# Fitting a helical minibinder to a DUF3368 protein

The site on this bacterial DUF3368 domain-containing protein posed a problem of mixed chemistry. A short helix and its adjoining loops offered nonpolar side chains, but acidic groups and exposed backbone lay close by. Covering nonpolar surface generally helps binding, whereas stripping water from polar groups costs energy unless they find new partners.

Target sequence: MSPPGSSPVRVVVTDANILINLIHVGRLDLLGKLPPYSFVVPEEVVKEVKDPSQAEALQTAISSGLLQEVQLMDPAELTVYADLIQILGSGEAACLSLAQCRQWLIASDEKKKFGRETLARLGAGRLLNTPGILTLAISSGILTVEDADRAKAVLEQHRFIMSFRSFREVLPR

Starting binder, 65 residues: RSEEERERLMDFRSQIVDLIEELRGIERRIRRDDDDDDDGYRKLERLREQLDRAIEIYRRMRREL

Structure prediction before any mutation:
């Protein structure tokens, strides 16, 4: 039996703030270019994207296979969703329910109540954010540090502030 | 015939999601208004019971698939 040397697919359920950030920088395409990660989006999150141009970009990404739209299916997922929706938005609740029940990762920039709930239910290491996605893109050779820093500047114009000056500071080694 | 059963299952799933979101709406209204006893609390109780029953029915339908 060979060891698991290849990277198994890692499913990541994606919140609206990630999608909107990537649309703002014009790089929603990145979600299809980061093996071993496979990004999916709950229908509840799709409904939260109200801006017509953002909604169109998201639908194009789904239609092209860049993202797969997913649904709450198991009774356990519906039960967990019902509990979470009392304290979270429906997109956040759908993401966390799916991640808990299907043992998936979550992509989200939300830190406060959602971040605490994710940590409590899933433990550490299950949450990926916009800076993390851009860092993965640099490590994969898809973006340069300069590309990522330009994206950072665009995101900051859209009120998404990152605590570091350049992606060079967050690169490993 | 089994495709019809799967379609019924998916419709019921959607009804459960709608019920969950309706329940959330009622709970938020009650917290925000903080009014007397009234119909809001009674409706909330009925919907919670309905939700519990619906999820159990859905579980059984899934097993039969």
């Amino acid at each position: 039996m060979s060891p698991p040397g290849s990277s198994p697919v890692r499913v990541v359920v994606t919140d609206a703030n990630i999608l909107i950030n990537l649309i703002h920088v014009g790089r929603l395409d990145l979600l299809g270019k980061l093996p071993p990660y496979s990004f999916v989006v709950p229908e509840e999150v799709v409904k939260e994207v109200k801006d017509p141009s953002q909604a169109e970009a998201l639908q194009t990404a789904i239609s092209s296979g860049l993202l797969q739209e997913v649904q709450l299916m198991d009774p356990a997922e519906l039960t967990v969703y019902a509990d979470l929706i009392q304290i979270l938005g429906s997109g956040e609740a759908a993401c966390l329910s799916l991640a808990q029940c299907r043992q998936w990762l979550i992509a989200s920039d939300e830190k406060k109540k959602f971040g605490r709930e994710t940590l409590a239910r899933l433990g550490a290491g299950r949450l990926l954010n916009t800076p993390g996605i851009l860092t993965l893109a640099i490590s994969s050779g898809i973006l340069t540090v300069e590309d990522a820093d330009r994206a950072k500047a665009v995101l900051e114009q859209h009120r998404f502030i990152m605590s570091f000056r350049s992606f060079r500071e967050v690169l490993p080694r | 015939r089994s495709e019809e059963e799967r379609e019924r299952l998916m419709d019921f799933r959607s009804q459960i999601v709608d019920l969950i979101e309706e329940l959330r709406g009622i709970e938020r209204r009650i917290r925000r208004d903080d009014d007397d006893d009234d119909d809001g609390y009674r409706k909330l109780e009925r919907l919670r019971e309905q939700l519990d029953r619906a999820i159990e029915i859905y579980r059984r339908m899934r097993r039969e698939l």

All structures were modeled, and the effects on binding were estimated from them without any experimental test.

On the binder's first helix, M10 lay against target M73, R13 formed a salt bridge with target E43, and I16 and I20 covered the target helix around L78 to I85. Binder E21, R24 and E27 added hydrogen bonds. From the second helix, Y58, R59 and R62 gathered around target M73 to P75.

Each design was made from the best one so far, called the reference, and compared with it. The starting binder was the first reference, and all substitutions were in the binder.

## 1. M10Q/R28K/R62Q

The M10Q/R28K/R62Q variant was predicted to lose affinity and was set aside. R62 had rested against target M73, hydrogen-bonded to its backbone and paired with target D74, whereas Q62 only grazed that stretch. Q10 traded packing against target M73 for a hydrogen bond to target Q71, and K28 lost a faint contact. Poorer coverage of the target methionine was a plausible cause.

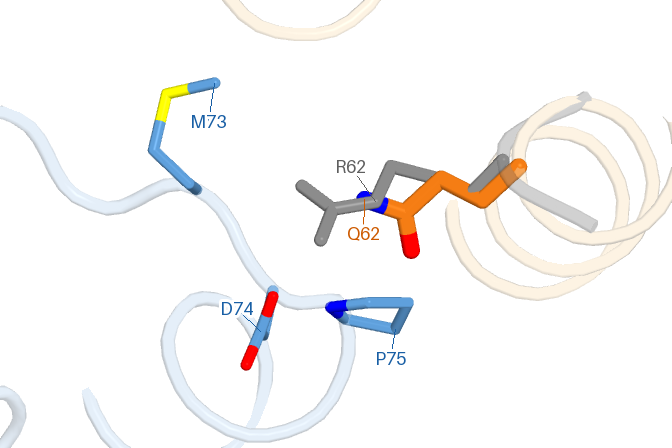
R62Q beside target M73, D74 and P75, with the old side chain gray, the new one orange and target residues blue. The close-ups each come from a single predicted structure, whose polar contacts are dashed; the text counts only contacts that most of the models share.

## 2. E21K/I55E/Y58W

In the model, E21K/I55E/Y58W performed far worse than the reference, and no reliable bound arrangement emerged. Y58 had hydrogen-bonded to the backbone of target M73 while fitting against M73, P75 and L78, a dual role that a bulkier indole might not fill. The other substitutions put a charge near target P75 and reversed one beside target Y81, so any of the three could have contributed.

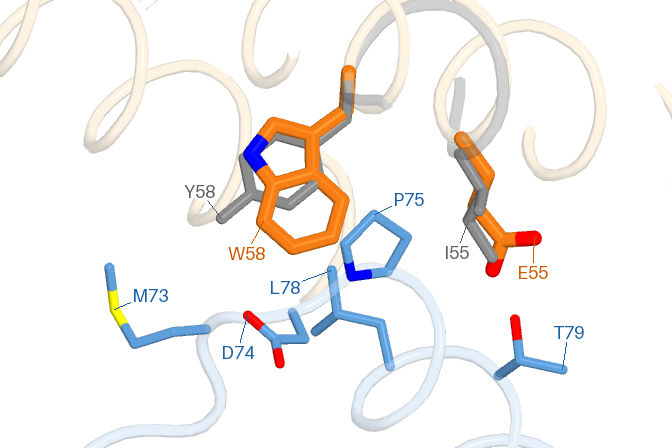
Y58W and I55E laid onto the earlier design's pose, with target M73, D74, P75, L78 and T79.

## 3. I16A/R24K

Here I16A/R24K sharply lowered predicted binding, leaving the binder without a credible placement. I16 had leaned on target L78, which alanine may have been too short to reach. R24 had lain along target I85 and hydrogen-bonded to the backbone of target I85 and L88. Lysine kept the charge but lacked arginine's broad, flat guanidinium group.

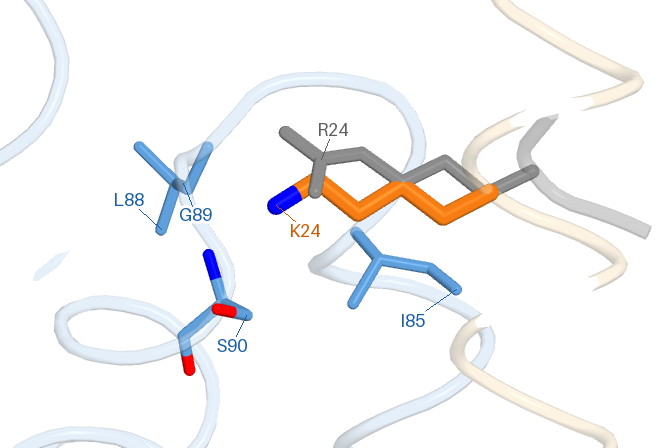
R24K with target I85, L88, G89 and S90.

## 4. R13Q/R24Q/R62Q

After R13Q/R24Q/R62Q, the binder was expected to hold the target far more loosely than the reference did, and its position was uncertain. Besides pairing with target E43, R13 had contacted target Q71 and M73 and hydrogen-bonded to the L72 backbone. Replacing three interface arginines with shorter, neutral glutamines probably weakened several anchors at once.

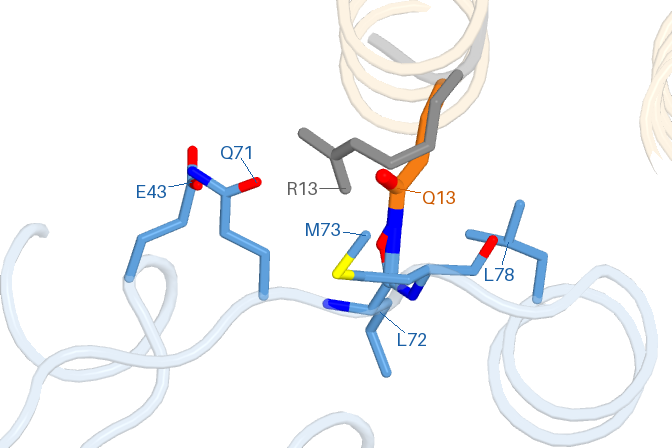
R13Q with target E43, Q71, L72, M73 and L78.

## 5. R13E/R24K

The prediction suggested that R13E/R24K left affinity much lower, again without a dependable complex. In the old arrangement, E13 would have faced target E43, turning attraction into repulsion. That was an appealing explanation, but R24K had also appeared in design 3 and could have contributed to both losses.

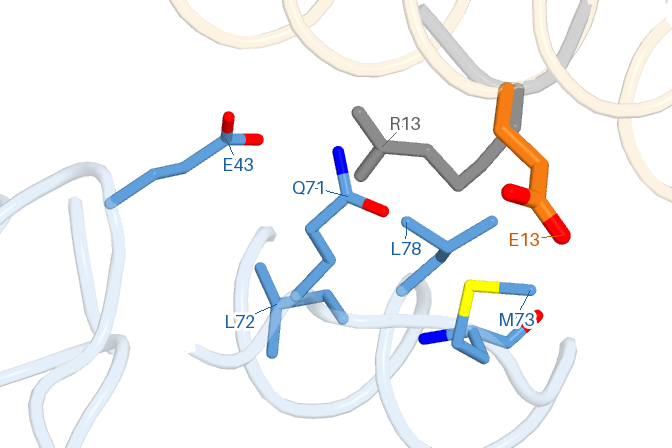
R13E laid onto the earlier design's pose, with target E43, Q71, L72, M73 and L78.

## 6. E27A/L51E/R62E

The E27A/L51E/R62E variant was computed to lose a great deal of affinity and could not be placed reliably. Alanine could not reproduce the hydrogen bond from E27 to target Q86. E51 would have brought a carboxylate near nonpolar target A82, and E62 another beside target D74. The added negative charge probably suited neither spot.

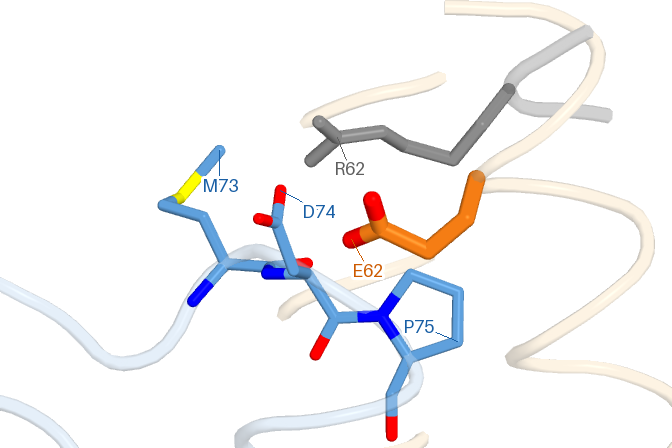
R62E laid onto the earlier design's pose, with target M73, D74 and P75.

## 7. E27N/Y58L

Against the target, E27N/Y58L was predicted to perform far worse than the reference, with no convincing bound structure. Leucine lacked both the hydroxyl that Y58 had offered to the backbone of target M73 and the ring that met target P75 and L78. Asparagine could in principle still hydrogen-bond to target Q86, which made Y58L the likelier cause.

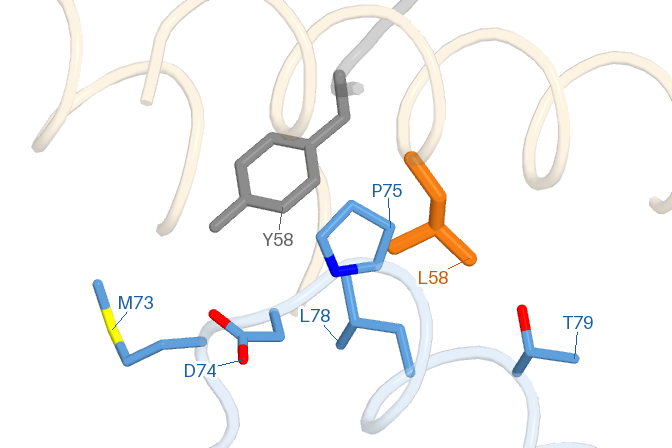
Y58L laid onto the earlier design's pose, with target M73, D74, P75, L78 and T79.

## 8. I16V/I20L/E21G

Here I16V/I20L/E21G greatly lowered modeled binding, and the binder shifted. V16 lost hold of target L78, L20 kept target L78 and A82 but lost Y81 and I85, and G21 gave up the hydrogen bond to target Y81. Binder R13 switched from target E43 to E44, while M10 left target M73 for E43. Altered side-chain shapes and a helix loosened by glycine may both have unsettled the fit.

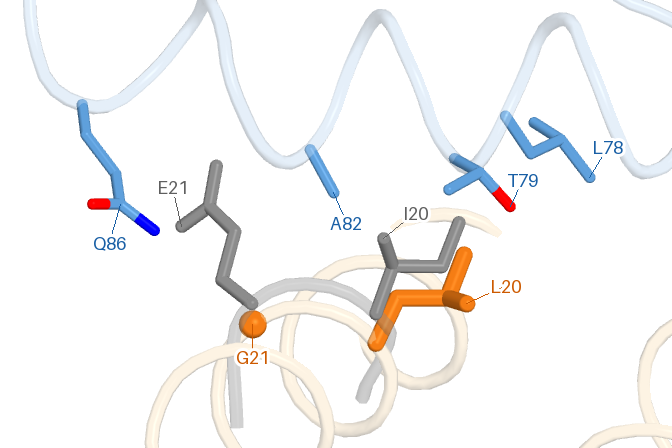
I20L and E21G with target L78, T79, A82 and Q86, the old binder laid onto the new pose.

## 9. L51Y/R62F/E64A

After L51Y/R62F/E64A, the binder was predicted to hold the target more tightly, and it became the reference. F62 gave up arginine's salt bridge and hydrogen bond but lay across target M73, D74 and P75, suggesting that a ring's packing could replace those polar contacts. Y51 only brushed target L78, T79 and A82, and A64 stayed off the interface. Binder R13 and I55 also gained contact with target L78. No single substitution could be credited.

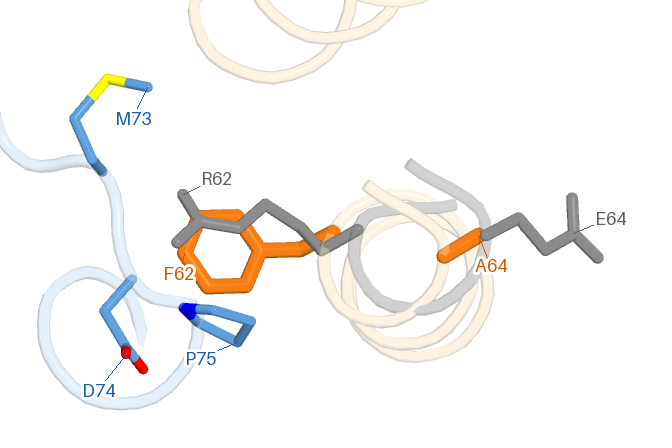
R62F and E64A, with target M73, D74 and P75.

## 10. E21Y/R28K/D38K

It seemed from the model that E21Y/R28K/D38K left affinity far below that of the new reference. E21 had hydrogen-bonded to target Y81, though near the like charge of target E44. Y21 instead engaged target A82 and Q86 as the binder shifted, and neither lysine made a lasting contact. Binder M10 lost target M73, and R13 lost target Q71 and L72. The new contacts apparently did not repay those losses.

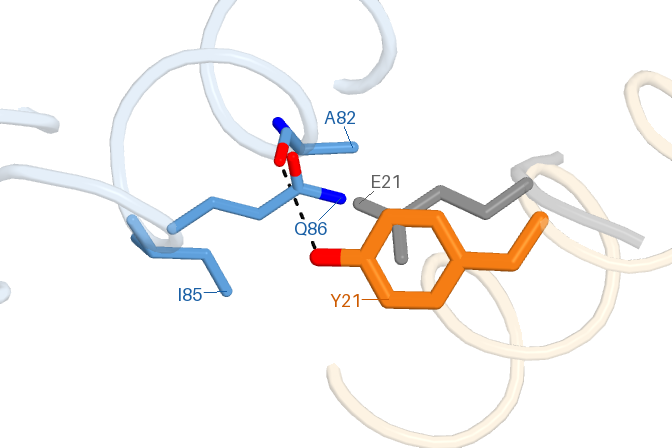
E21Y with target A82, I85 and Q86, the old binder laid onto the new pose.

## 11. E21I/E27W/I55V

The E21I/E27W/I55V variant was expected to lose affinity heavily, and its bound arrangement was unresolved. Glutamates that had hydrogen-bonded to target Y81 and Q86 became bulky, largely nonpolar residues, while valine shortened a side chain that had reached target L78. Crowding or lost packing might have mattered, but no trustworthy new contacts were available to distinguish them.

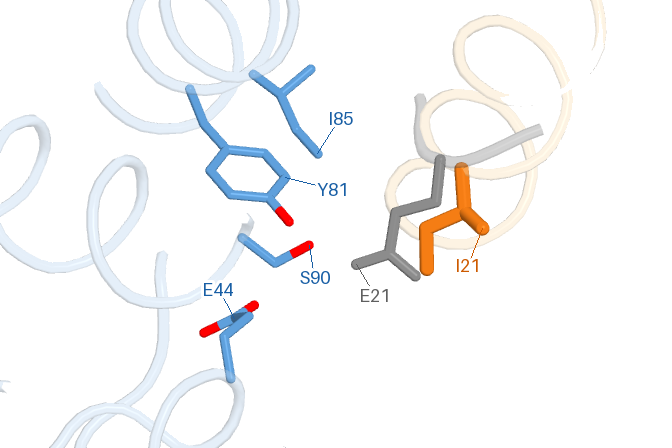
E21I laid onto the earlier design's pose, with target E44, Y81, I85 and S90.

## 12. M10F/V17E/R24Y

In the prediction, M10F/V17E/R24Y performed far worse than the reference and found no well-defined position. V17 had sat at the edge of contact with target E44, L78 and Y81, so glutamate risked both repulsion and partial burial. Tyrosine probably could not copy the fit of R24 against target I85, and F10 put a rigid ring where a flexible chain had met target M73.

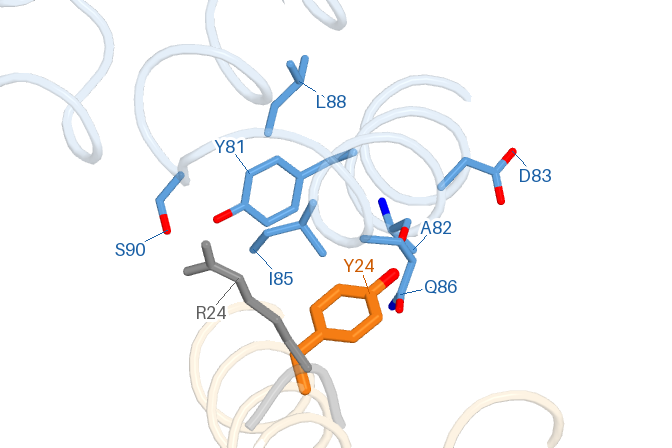
R24Y laid onto the earlier design's pose, with target Y81, A82, D83, I85, Q86, L88 and S90.

## 13. E3P/I16V

Here E3P/I16V kept predicted binding about steady, and the reference stayed. Position 3 had no lasting target contact, and V16 still reached target L78, although binder R13 no longer did. This tolerance for valine suggested that the loss in design 8 owed more to I20L, E21G or the combination.

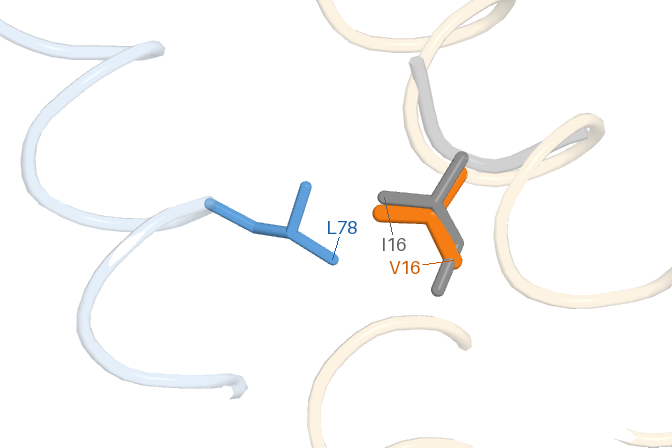
I16V with target L78.

## 14. I16F/I20L/F62Y

After I16F/I20L/F62Y, the modeled binder held on far more loosely than the reference did. F16 still met target L78, but L20 lost that residue and Y62 lost target M73. Binder R13 also drew away from target Q71 and M73, and E27 lost its hydrogen bond to target Q86. I20L had now accompanied two large losses, hinting that isoleucine's branching mattered, though neither design isolated it.

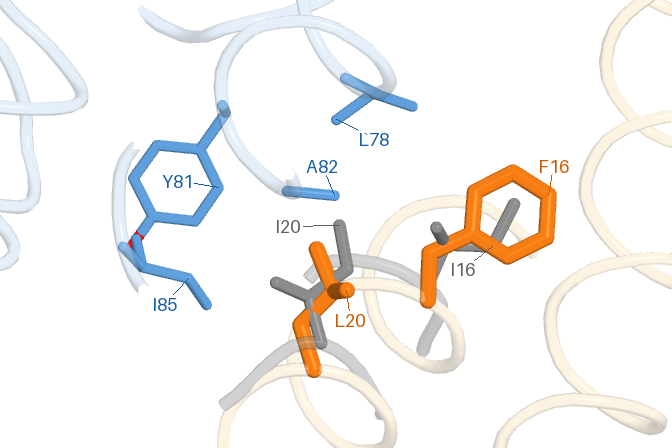
I20L and I16F with target L78, Y81, A82 and I85.

## 15. E5A/V17L

The model suggested that E5A/V17L left affinity higher, and this design became the reference. Where valine had only skimmed the surface, the longer L17 settled against target L78 and Y81. Position 5 stayed off the interface, so the added nonpolar contact was the likelier explanation, although alanine may have steadied the helix. The gain came despite E21 losing its hydrogen bond to target Y81 and R13 losing contact with target M73 and L78.

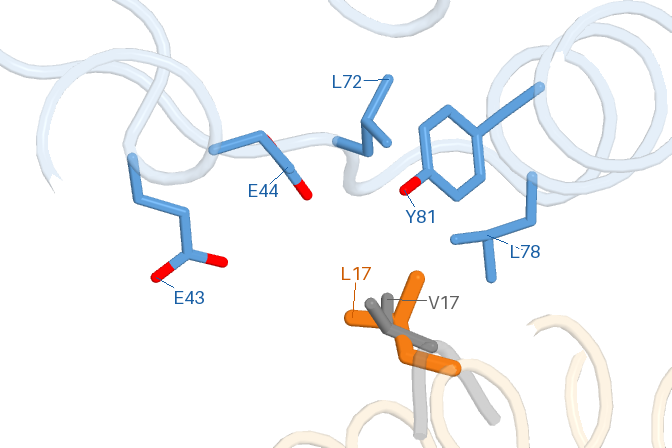
V17L with target E43, E44, L72, L78 and Y81.

## 16. S2Y/E7R/D18S

The S2Y/E7R/D18S variant was predicted to keep roughly the affinity of the reference and was not carried forward. None of these positions had a lasting target contact before or after, which probably explained why a sizable change in net charge mattered so little.

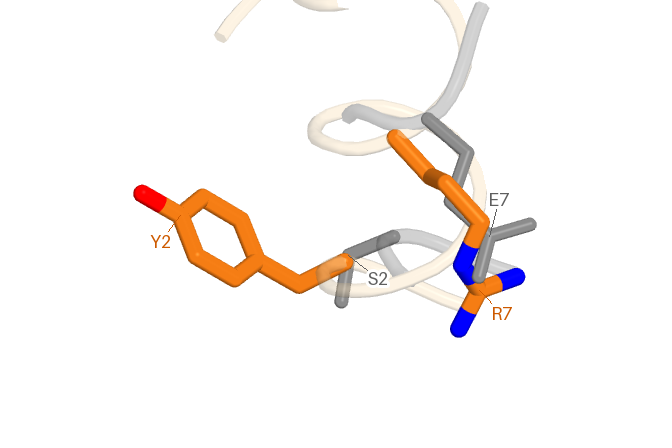
S2Y and E7R, with no target residue close enough to be drawn.

## 17. E27N/I57T

Against the target, E27N/I57T was computed to perform on par with the reference, which was retained. N27 touched and hydrogen-bonded to target Q86 as glutamate had, and position 57 stayed off the interface. A neutral amide thus seemed sufficient at position 27, adding to the suspicion of Y58L in design 7.

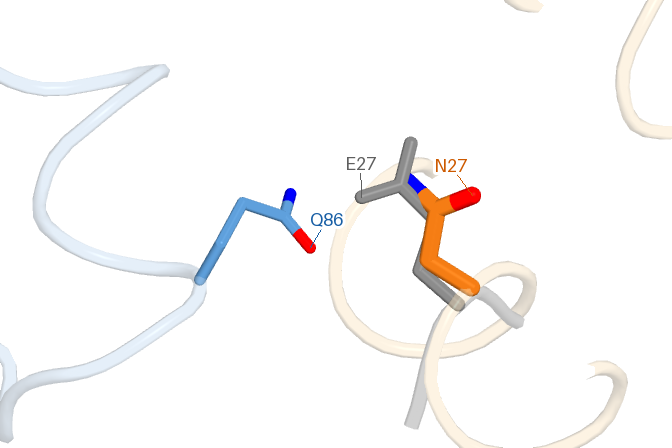
E27N with target Q86.

## 18. I16V/E27N/D39G

Here I16V/E27N/D39G kept modeled binding about steady, so the reference was unchanged. V16 stayed against target L78, N27 preserved the hydrogen bond to target Q86, and position 39 made no lasting contact. Both shorter interface side chains apparently still reached their partners when combined.

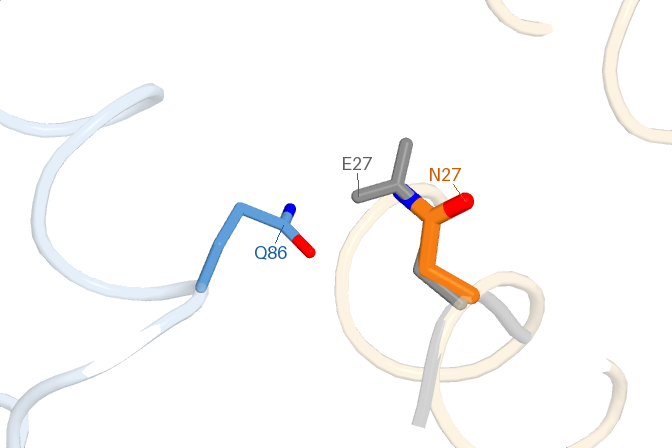
E27N beside target Q86.

## What the target wanted from a binder

The best overall was design 15, which carried E5A/V17L/L51Y/R62F/E64A and was predicted to bind better than the starting binder.

Final sequence: RSEEARERLMDFRSQILDLIEELRGIERRIRRDDDDDDDGYRKLERLREQYDRAIEIYRRMFRAL

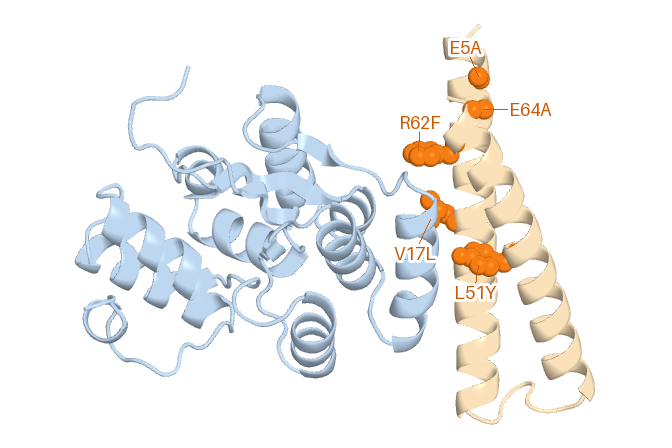
The whole final complex, with the target pale blue, the binder pale orange and side chains that differ from the start as orange spheres.

The predictions favored a closely fitted nonpolar center: isoleucine or valine at binder position 16, leucine at 17, and isoleucine at 20 and 55, together covering target L78, Y81, A82 and I85. They also favored aromatic rings on the second helix, with Y51 against target A82, F62 across target M73 to P75, and Y58 combining packing with a hydrogen bond to the target M73 backbone. Binder M10 and R59 added cover over target M73 and P75.

Around that center, the favored designs kept R13 paired with target E43, R24 against target I85, and glutamate or asparagine at 27 for target Q86. In the final model, binder R28 and R31 hydrogen-bonded to the backbone of target I85 and Q86, respectively.

The predictions disfavored designs with acidic side chains at binder positions 13, 17, 51, 55 or 62, alanine or phenylalanine at 16, leucine at 20, or replacements for R13, E21, R24 or Y58. Because substitutions always came in groups, each of these cautions was an inference. Overall, the models favored fuller coverage of the target's nonpolar surface with the arginine and tyrosine anchors at 13, 24 and 58 left in place.